# Side-chain changes in a nanobody against a Barstar family protein

The target is a Barstar family protein from a Chloroflexaceae bacterium.

Target sequence: MEVAQSLHMHLAILEGQHIRNKNELLHAIAQEYAFPEIPYPNWDGTQDWLSDISWLDYSGFLLLYTDIYYLFDEAPVDFAVLLDVLSDSTAYRAQRNIPFHVLLGPVVPEMARFIRTLRAAEHVQW

Starting nanobody, numbered sequentially along the chain: QVQLVESGGGLVQAGGSLRLSCAASGLTFSRYVVGWFRQAPGKEREFVAAITRGGFTFYADSVKGRFTISRDNSKNTQYLQMNSLKPEDTAVYYCAAYDPNSSPYDSSSWYWGQGTQVTVSS

Predicted complex (target, then binder):
Amino acid sequence: MEVAQSLHMHLAILEGQHIRNKNELLHAIAQEYAFPEIPYPNWDGTQDWLSDISWLDYSGFLLLYTDIYYLFDEAPVDFAVLLDVLSDSTAYRAQRNIPFHVLLGPVVPEMARFIRTLRAAEHVQW
Amino acid sequence: QVQLVESGGGLVQAGGSLRLSCAASGLTFSRYVVGWFRQAPGKEREFVAAITRGGFTFYADSVKGRFTISRDNSKNTQYLQMNSLKPEDTAVYYCAAYDPNSSPYDSSSWYWGQGTQVTVSS
């Protein structure tokens, strides 16, 4: 039996101008990925949910994080932890043939529109 | 009973070097983001350097190229190599470990050492 697979990408957008601390970041991630439970998010819980992600039935995942320096300036350590978590998610998904791509950008105005038209962004770019 | 103990501080001439060490007990550094902060008299505590669980290193602009953070997980110890020291580097330096399980609602996400004084004379 051969199942026809439609190309179906999940797009998550983190608007960096609204993310200045760990609390705002973790809630935004939970919201964009529709985490089943988000009462007290932390990094290990967020990483576990991103590794599971089974409630989202997509052929791949694309994360756009615009204007990252709002977080970087206020919470540089949490930004560094985010890089760890996203790197692990990308590597984990690559092994399962369900791509997880991340784009990090300082340029905001047209970036969200630009990403909504992309189908094949491959790797985290800075 | 988490304890972070800094050592290696002291008085050094401008242009000199120091290596700070921080040994941990009650937690395993390999499970944490670990780093260094500093506080000069009359100023707020500021970020200096960090190294993540995955090995990503991160530095304040004021110390890039002069300071190097590293970690030896087998000894549960982290280090800050400080080269080309300047009088503006004079501060109390704090070892820090960031708990990835802390809630964003926690008022404290960090474990702190007691600090070690670094004084750079001109």
């Amino acid at each position: 039996m051969e199942v026809a697979q439609s190309l179906h990408m999940h797009l998550a957008i983190l608007e960096g101008q609204h993310i200045r601390n760990k609390n705002e970041l973790l809630h935004a991630i939970a919201q964009e990925y529709a985490f089943p439970e988000i009462p007290y998010p932390n990094w290990d819980g967020t990483q576990d949910w991103l590794s599971d992600i089974s409630w989202l039935d997509y052929s791949g995942f694309l994360l756009l994080y615009t204007d990252i320096y709002y977080l970087f300036d206020e919470a540089p350590v949490d930004f560094a932890v985010l890089l760890d978590v996203l790197s692990d998610s990308t590597a984990y998904r690559a092994q399962r043939n369900i791509p997880f791509h991340v784009l990090l950008g300082p340029v905001v105005p047209e970036m969200a529109r630009f990403i909504r038209t992309l189908r094949a962004a491959e790797h985290v770019q800075w | 009973q988490v304890q972070l103990v800094e050592s290696g501080g002291g008085l050094v001439q401008a242009g000199g070097s120091l290596r700070l060490s921080c040994a941990a007990s009650g937690l395993t550094f390999s499970r944490y983001v670990v780093g260094w902060f500093r506080q000069a008299p009359g100023k707020e505590r500021e970020f200096v350097a960090a190294i993540t669980r995955g090995g990503f290193t991160f530095y304040a602009d004021s110390v890039k190229g002069r300071f190097t953070i590293s970690r030896d997980n087998s000894k549960n110890t982290q280090y800050l190599q400080m080269n080309s020291l300047k009088p503006e580097d004079t501060a109390v330096y704090y070892c820090a470990a960031y708990d990835p399980n802390s809630s964003p609602y926690d008022s404290s996400s960090w474990y702190w050492g007691q600090g070690t004084q670094v004084t750079v004379s001109s």

All structures, and all judgments of whether a change strengthens, weakens or maintains binding, come from computation rather than measurement.

## T to K at position 52

Changing T to K at position 52, in CDR2, is expected to reduce affinity greatly, so the starting nanobody remains the working design. Its threonine lies against target A80 and D84 and hydrogen-bonds to the latter. Lysine could in principle pair with that aspartate, but the variant yields no reliable model of the complex. The site may lack room for so long a side chain.

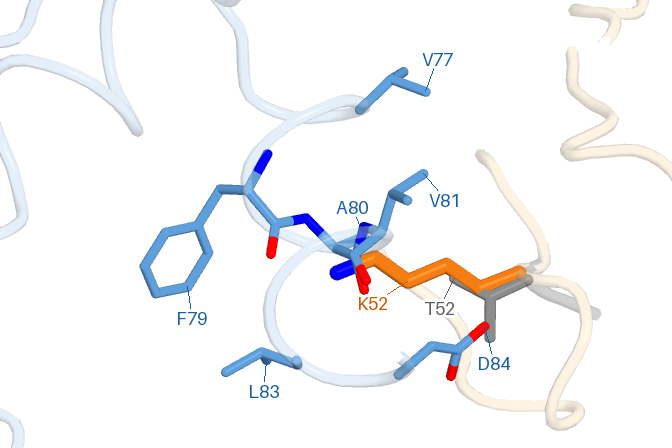
T to K at position 52, overlaid on the earlier pose near target A80 and D84, with the old side chain gray, the new one orange and target residues blue. Here and below, any dashes link polar atoms that lie close in one sampled model; the text counts only contacts that most of the models share.

## Y to W at position 105

With Y to W at position 105, in CDR3, predicted binding is essentially unchanged. Tyrosine touches target H27 and Y40 and hydrogen-bonds to H27. The larger tryptophan keeps Y40 but exchanges H27 for target N23 and P41, while binder S102 loses its hydrogen bond to target K22. Gains and losses appear to cancel, and tyrosine stays.

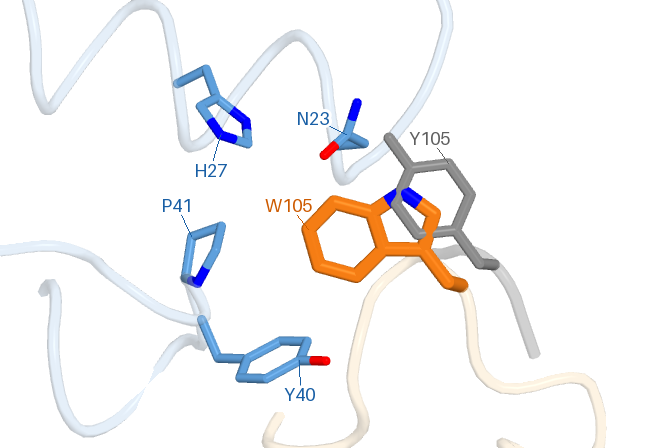
Y to W at position 105, with the old binder overlaid on the new pose beside target N23, H27, Y40 and P41.

## V to I at position 33

The variant with V to I at position 33, in CDR1, is predicted to bind more weakly and is set aside. Valine makes a hydrophobic contact with target V77. Isoleucine offers similar chemistry with an extra carbon, which suggests a limit on size, although the variant cannot be placed well enough to show a clash.

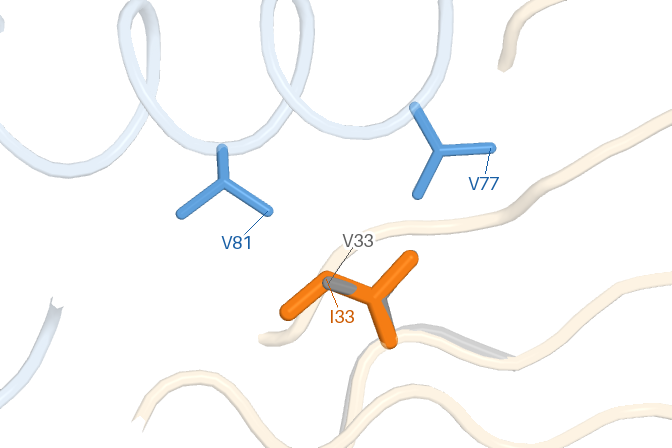
V to I at position 33, overlaid on the earlier pose beside target V77 and V81.

## Y to D at position 98 and S to D at position 109

Together, Y to D at position 98 and S to D at position 109 are expected to reduce affinity, and neither CDR3 change is kept. Binder Y98 rests on target W43, V77, D78 and V81 and hydrogen-bonds to K22 and D78, whereas binder S109 only grazes K22. The new contacts are uncertain. Replacing a ring with a carboxylate near the acidic D78 is plausibly costly, but the effects of the two changes cannot be separated.

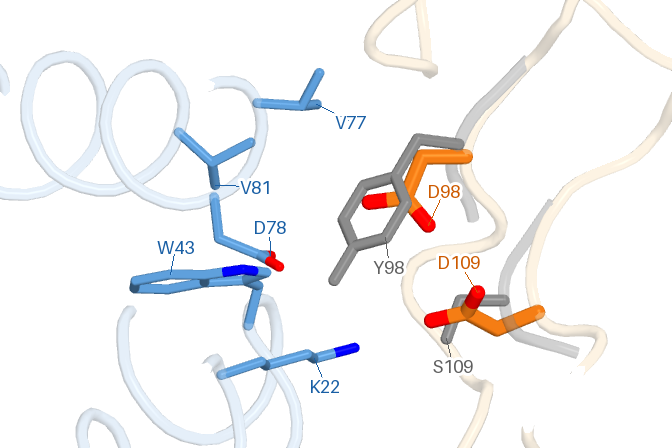
Y to D at position 98 and S to D at position 109, overlaid on the earlier pose near target K22, W43, V77, D78 and V81.

## Y to F at position 98 and P to G at position 104

Combining Y to F at position 98 with P to G at position 104 gives a variant predicted to bind more weakly. Phenylalanine lacks the hydroxyl with which tyrosine can bond to target K22 and D78. Glycine removes the proline ring that meets target N23 and P41, and may loosen CDR3. With no dependable structure for the variant, either loss could be responsible, and both changes are dropped.

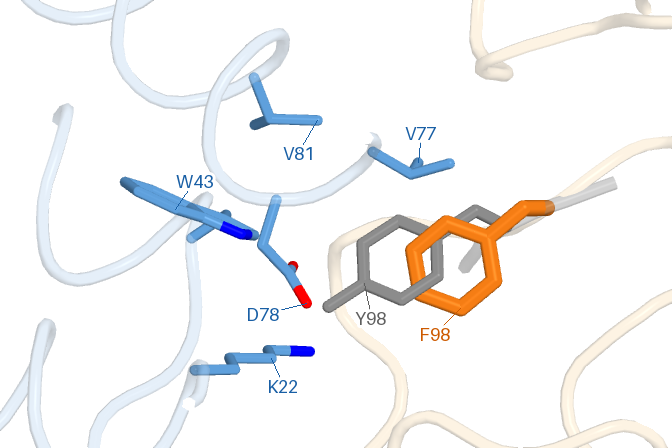
Y to F at position 98, with target K22, W43, V77, D78 and V81.

## G to N at position 54 and P to R at position 100

The pairing of G to N at position 54 with P to R at position 100 is expected to enhance affinity, and this variant becomes the working design. In CDR2, glycine offers only a backbone hydrogen bond to target D84. Asparagine preserves it, settles against D84, and adds hydrogen bonds to that residue's backbone and side chain and to target D88.

In CDR3, proline touches target D44 and shares a backbone hydrogen bond with it. Arginine instead forms a salt bridge with D44, hydrogen-bonds to target Q47 and lies along W43 and V81. The nanobody shifts, and its Y98 and S102 lose their hydrogen bonds to target K22. Both new side chains bring donors to an acidic surface, so either or both may account for the gain.

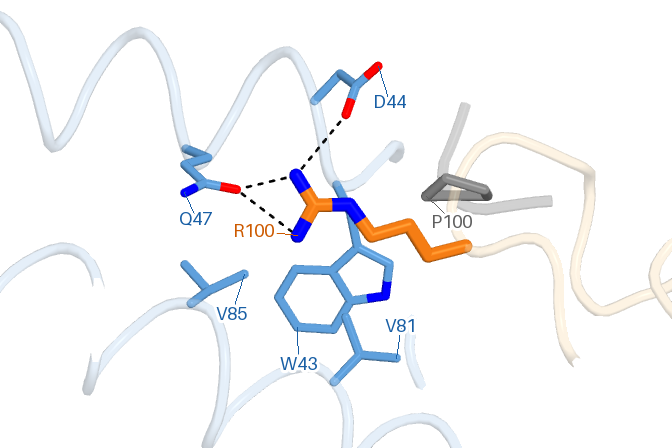
P to R at position 100, with target W43, D44, Q47, V81 and V85.

## N to D at position 101

With N to D at position 101, in CDR3, the nanobody is predicted to bind more tightly, and the change is carried forward. Asparagine touches and hydrogen-bonds to target D44. Aspartate forms a salt bridge with target K22, fits against N42, W43 and D44, and hydrogen-bonds to the backbone of the last two. These interactions apparently outweigh the nearby negative charge of D44. Elsewhere, binder Y98 gains contact with target D78, while binder F47 and F58 part from target P76 and L83, respectively.

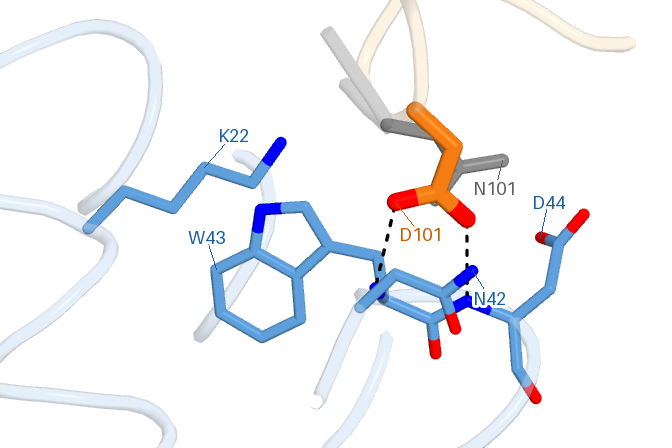
N to D at position 101, with the old binder overlaid on the new pose beside target K22, N42, W43 and D44.

## F to Y at position 58 and Y to E at position 98

A variant carrying F to Y at position 58 and Y to E at position 98 is predicted to bind far more weakly and is discarded. In the working design, F58 in CDR2 touches target A80 and F114, while binder Y98 covers target V77, D78 and V81 and hydrogen-bonds to D78. No trustworthy arrangement emerges for the variant. Glutamate might be repelled by D78, and the added hydroxyl at position 58 might suit its nonpolar neighbours poorly, but neither effect is isolated.

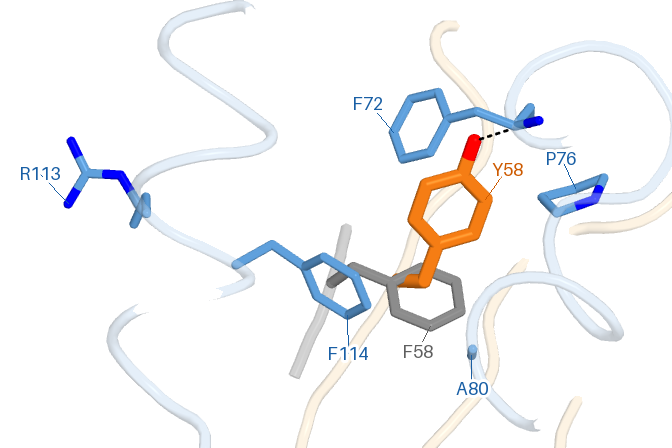
F to Y at position 58, with target F72, P76, A80, R113 and F114.

## R to L at position 100

Changing R to L at position 100 is expected to reduce affinity, so arginine is retained. Leucine still meets target W43 and V81, and its backbone hydrogen-bonds to those of W43 and D44. However, arginine's salt bridge to D44, hydrogen bond to Q47 and backbone bond to K22 disappear, as does the salt bridge from binder D101 to K22. A new salt bridge between binder R53 and target D84 seems insufficient compensation, suggesting that position 100 contributes more than hydrophobic contact.

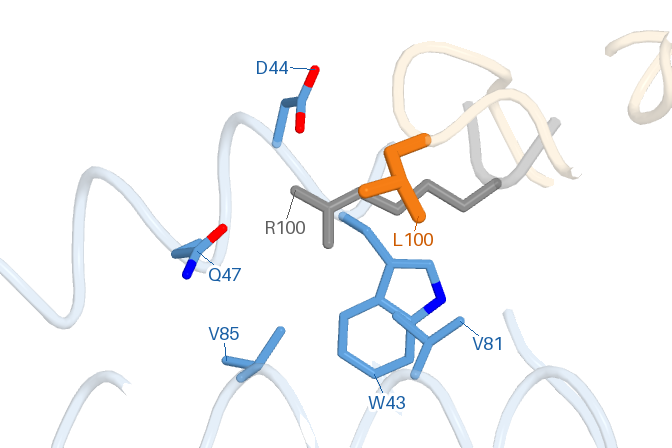
R to L at position 100, with target W43, D44, Q47, V81 and V85.

## R to V at position 100

With R to V at position 100, the nanobody is predicted to bind much more weakly, and arginine again stays. Of arginine's target partners, valine reaches only V81. The neighbouring binder D101 also loses its salt bridge to target K22 and its contact with N42, although binder Y98 regains a hydrogen bond to K22. Valine gives up the same polar interactions as leucine and W43 besides, which may explain the larger penalty.

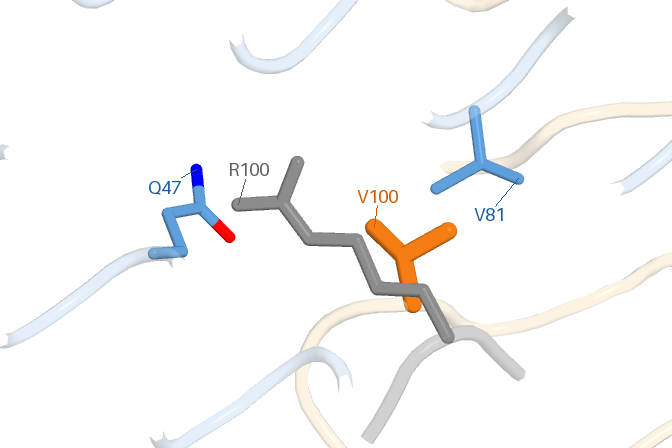
R to V at position 100, with the old binder overlaid on the new pose beside target Q47 and V81.

## Y to V at position 98

On its own, Y to V at position 98 is expected to reduce affinity and is not adopted. Tyrosine spans target V77, D78 and V81 and hydrogen-bonds to D78, whereas valine touches V77 alone. Binder V33 picks up contact with V81, apparently without making up the difference. A preference for both the ring and its hydroxyl would fit every variant at this position, though only this one changes it in isolation.

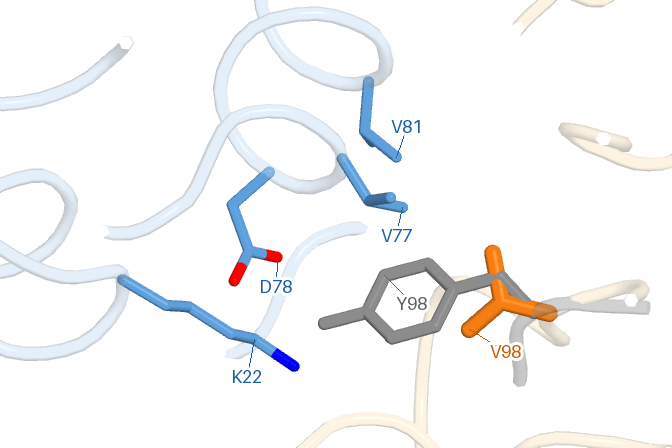
Y to V at position 98, with target K22, V77, D78 and V81.

## F to L at position 58

The variant with F to L at position 58 is predicted to bind more tightly and becomes the working design. Phenylalanine touches target A80 and F114, while leucine nestles among F72, F79, A80 and L83. In the binder's framework, F37 now reaches target V77, and F47 meets P76 and V77, although binder F56 leaves target F114. The smaller, branched side chain probably fits this hydrophobic patch better and lets the framework approach it.

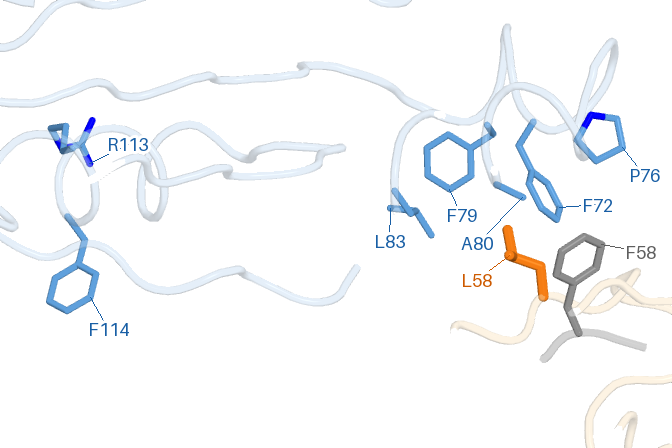
F to L at position 58, with target residues including F72, F79, A80, L83 and F114.

## T to S at position 52

Changing T to S at position 52 is expected to enhance affinity, and serine joins the working design. It preserves threonine's contact with target A80 and hydrogen bond to D84, but no longer presses against D84. Nearby, binder N54 trades its bond to the D84 side chain for one to target S87, and binder F37 loses contact with target V77. Taken with the lysine variant, this suggests that a small hydroxyl-bearing residue suits the position, though the contacts alone do not clearly explain the gain.

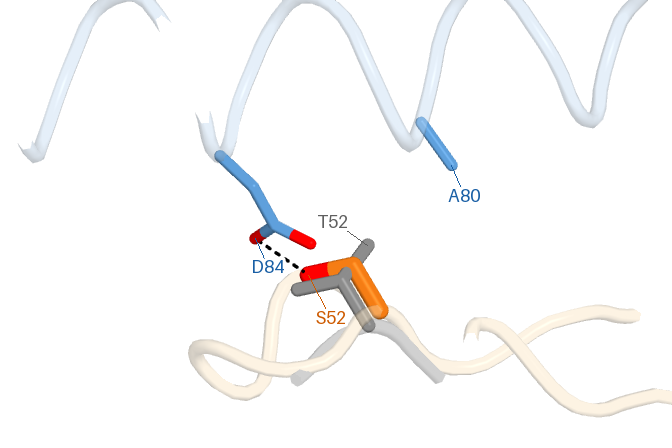
T to S at position 52, with target A80 and D84.

## V to M at position 33

With V to M at position 33, the nanobody is predicted to bind more weakly, so valine remains. Valine by now touches target V77, A80 and V81, and the longer methionine misses V81. Binder F47 also separates from target P76 and V77, and binder S52 from A80, although binder R53 gains a salt bridge to target D88. As with isoleucine, extra bulk may disturb a close fit against the helix.

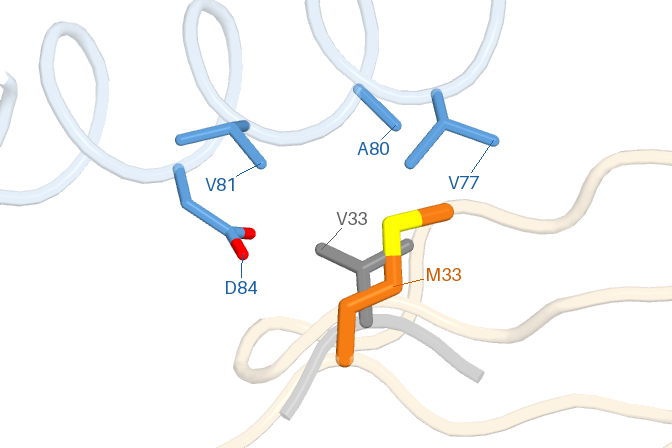
V to M at position 33, with target V77, A80, V81 and D84.

## D to G at position 106

The change of D to G at position 106, in CDR3, is expected to leave affinity about the same and is not carried forward. Aspartate touches and hydrogen-bonds to target N42, while its backbone bonds to target K22. Glycine keeps only the backbone bond, and binder Y105 gains contact with target Y40. The interaction with N42 thus seems to add little overall.

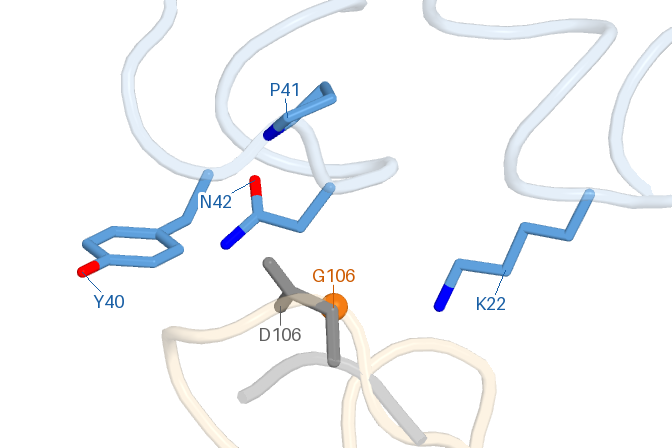
D to G at position 106, with target K22, Y40, P41 and N42.

## D to S at position 106

The variant with D to S at position 106 is predicted to bind about as tightly as the working design, which keeps its aspartate. Serine holds no lasting contact with the target, giving up both N42 and the backbone bond to K22. These polar interactions may be worth little more than the interactions with water that they replace.

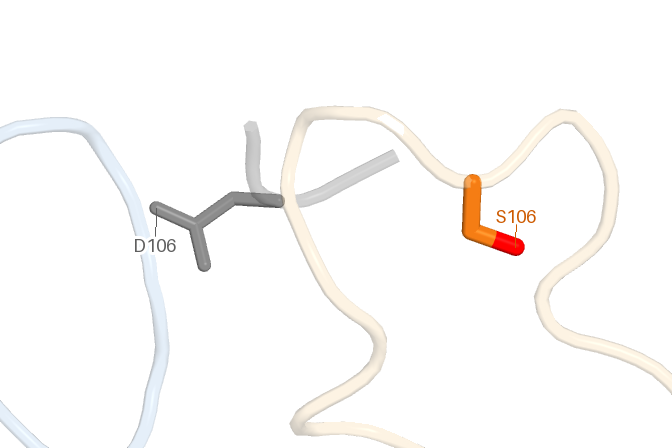
D to S at position 106, with the old binder overlaid on the new pose and no target residue near enough to be drawn.

## The final design and what the predictions favor

The best design overall carries T to S at position 52, G to N at position 54, F to L at position 58, P to R at position 100 and N to D at position 101. It is predicted to bind far more tightly than the starting nanobody, and its interface is modelled with confidence.

Final sequence: QVQLVESGGGLVQAGGSLRLSCAASGLTFSRYVVGWFRQAPGKEREFVAAISRNGFTLYADSVKGRFTISRDNSKNTQYLQMNSLKPEDTAVYYCAAYDRDSSPYDSSSWYWGQGTQVTVSS

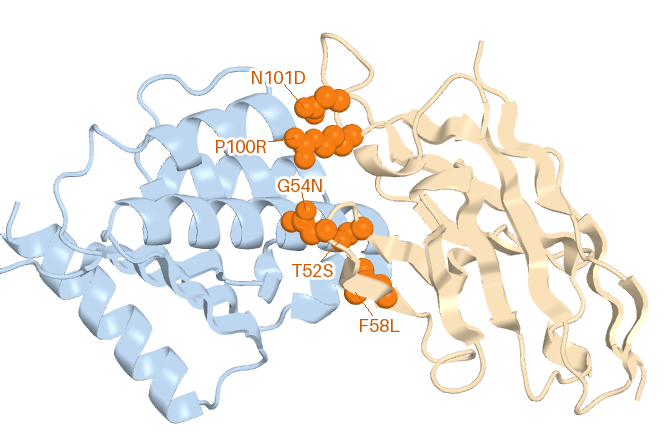
The whole final complex, with the target pale blue, the binder pale orange and the side chains that differ from the start as orange spheres.

The predictions favor a binder that covers the nonpolar helical surface around target V77, A80 and V81 with closely fitting side chains. Valine suits binder position 33 and leucine position 58, supported by binder F47, F56 and W110. Tyrosine at position 98 extends this cover while hydrogen-bonding to target D78.

Around that surface, the models prefer polar groups matched to their immediate neighbours. A small serine at position 52 bonds to target D84, and asparagine at position 54, never tested alone, reaches D84, S87 and D88. Arginine at position 100 pairs with target D44 while lying along W43 and V81, and aspartate at position 101 engages target K22 and the backbone of W43 and D44. Binder positions 105 and 106 tolerate the replacements tried.

The predictions argue against extra bulk at position 33, lysine at position 52, the loss of tyrosine at position 98, and shorter, purely hydrophobic replacements for arginine at position 100.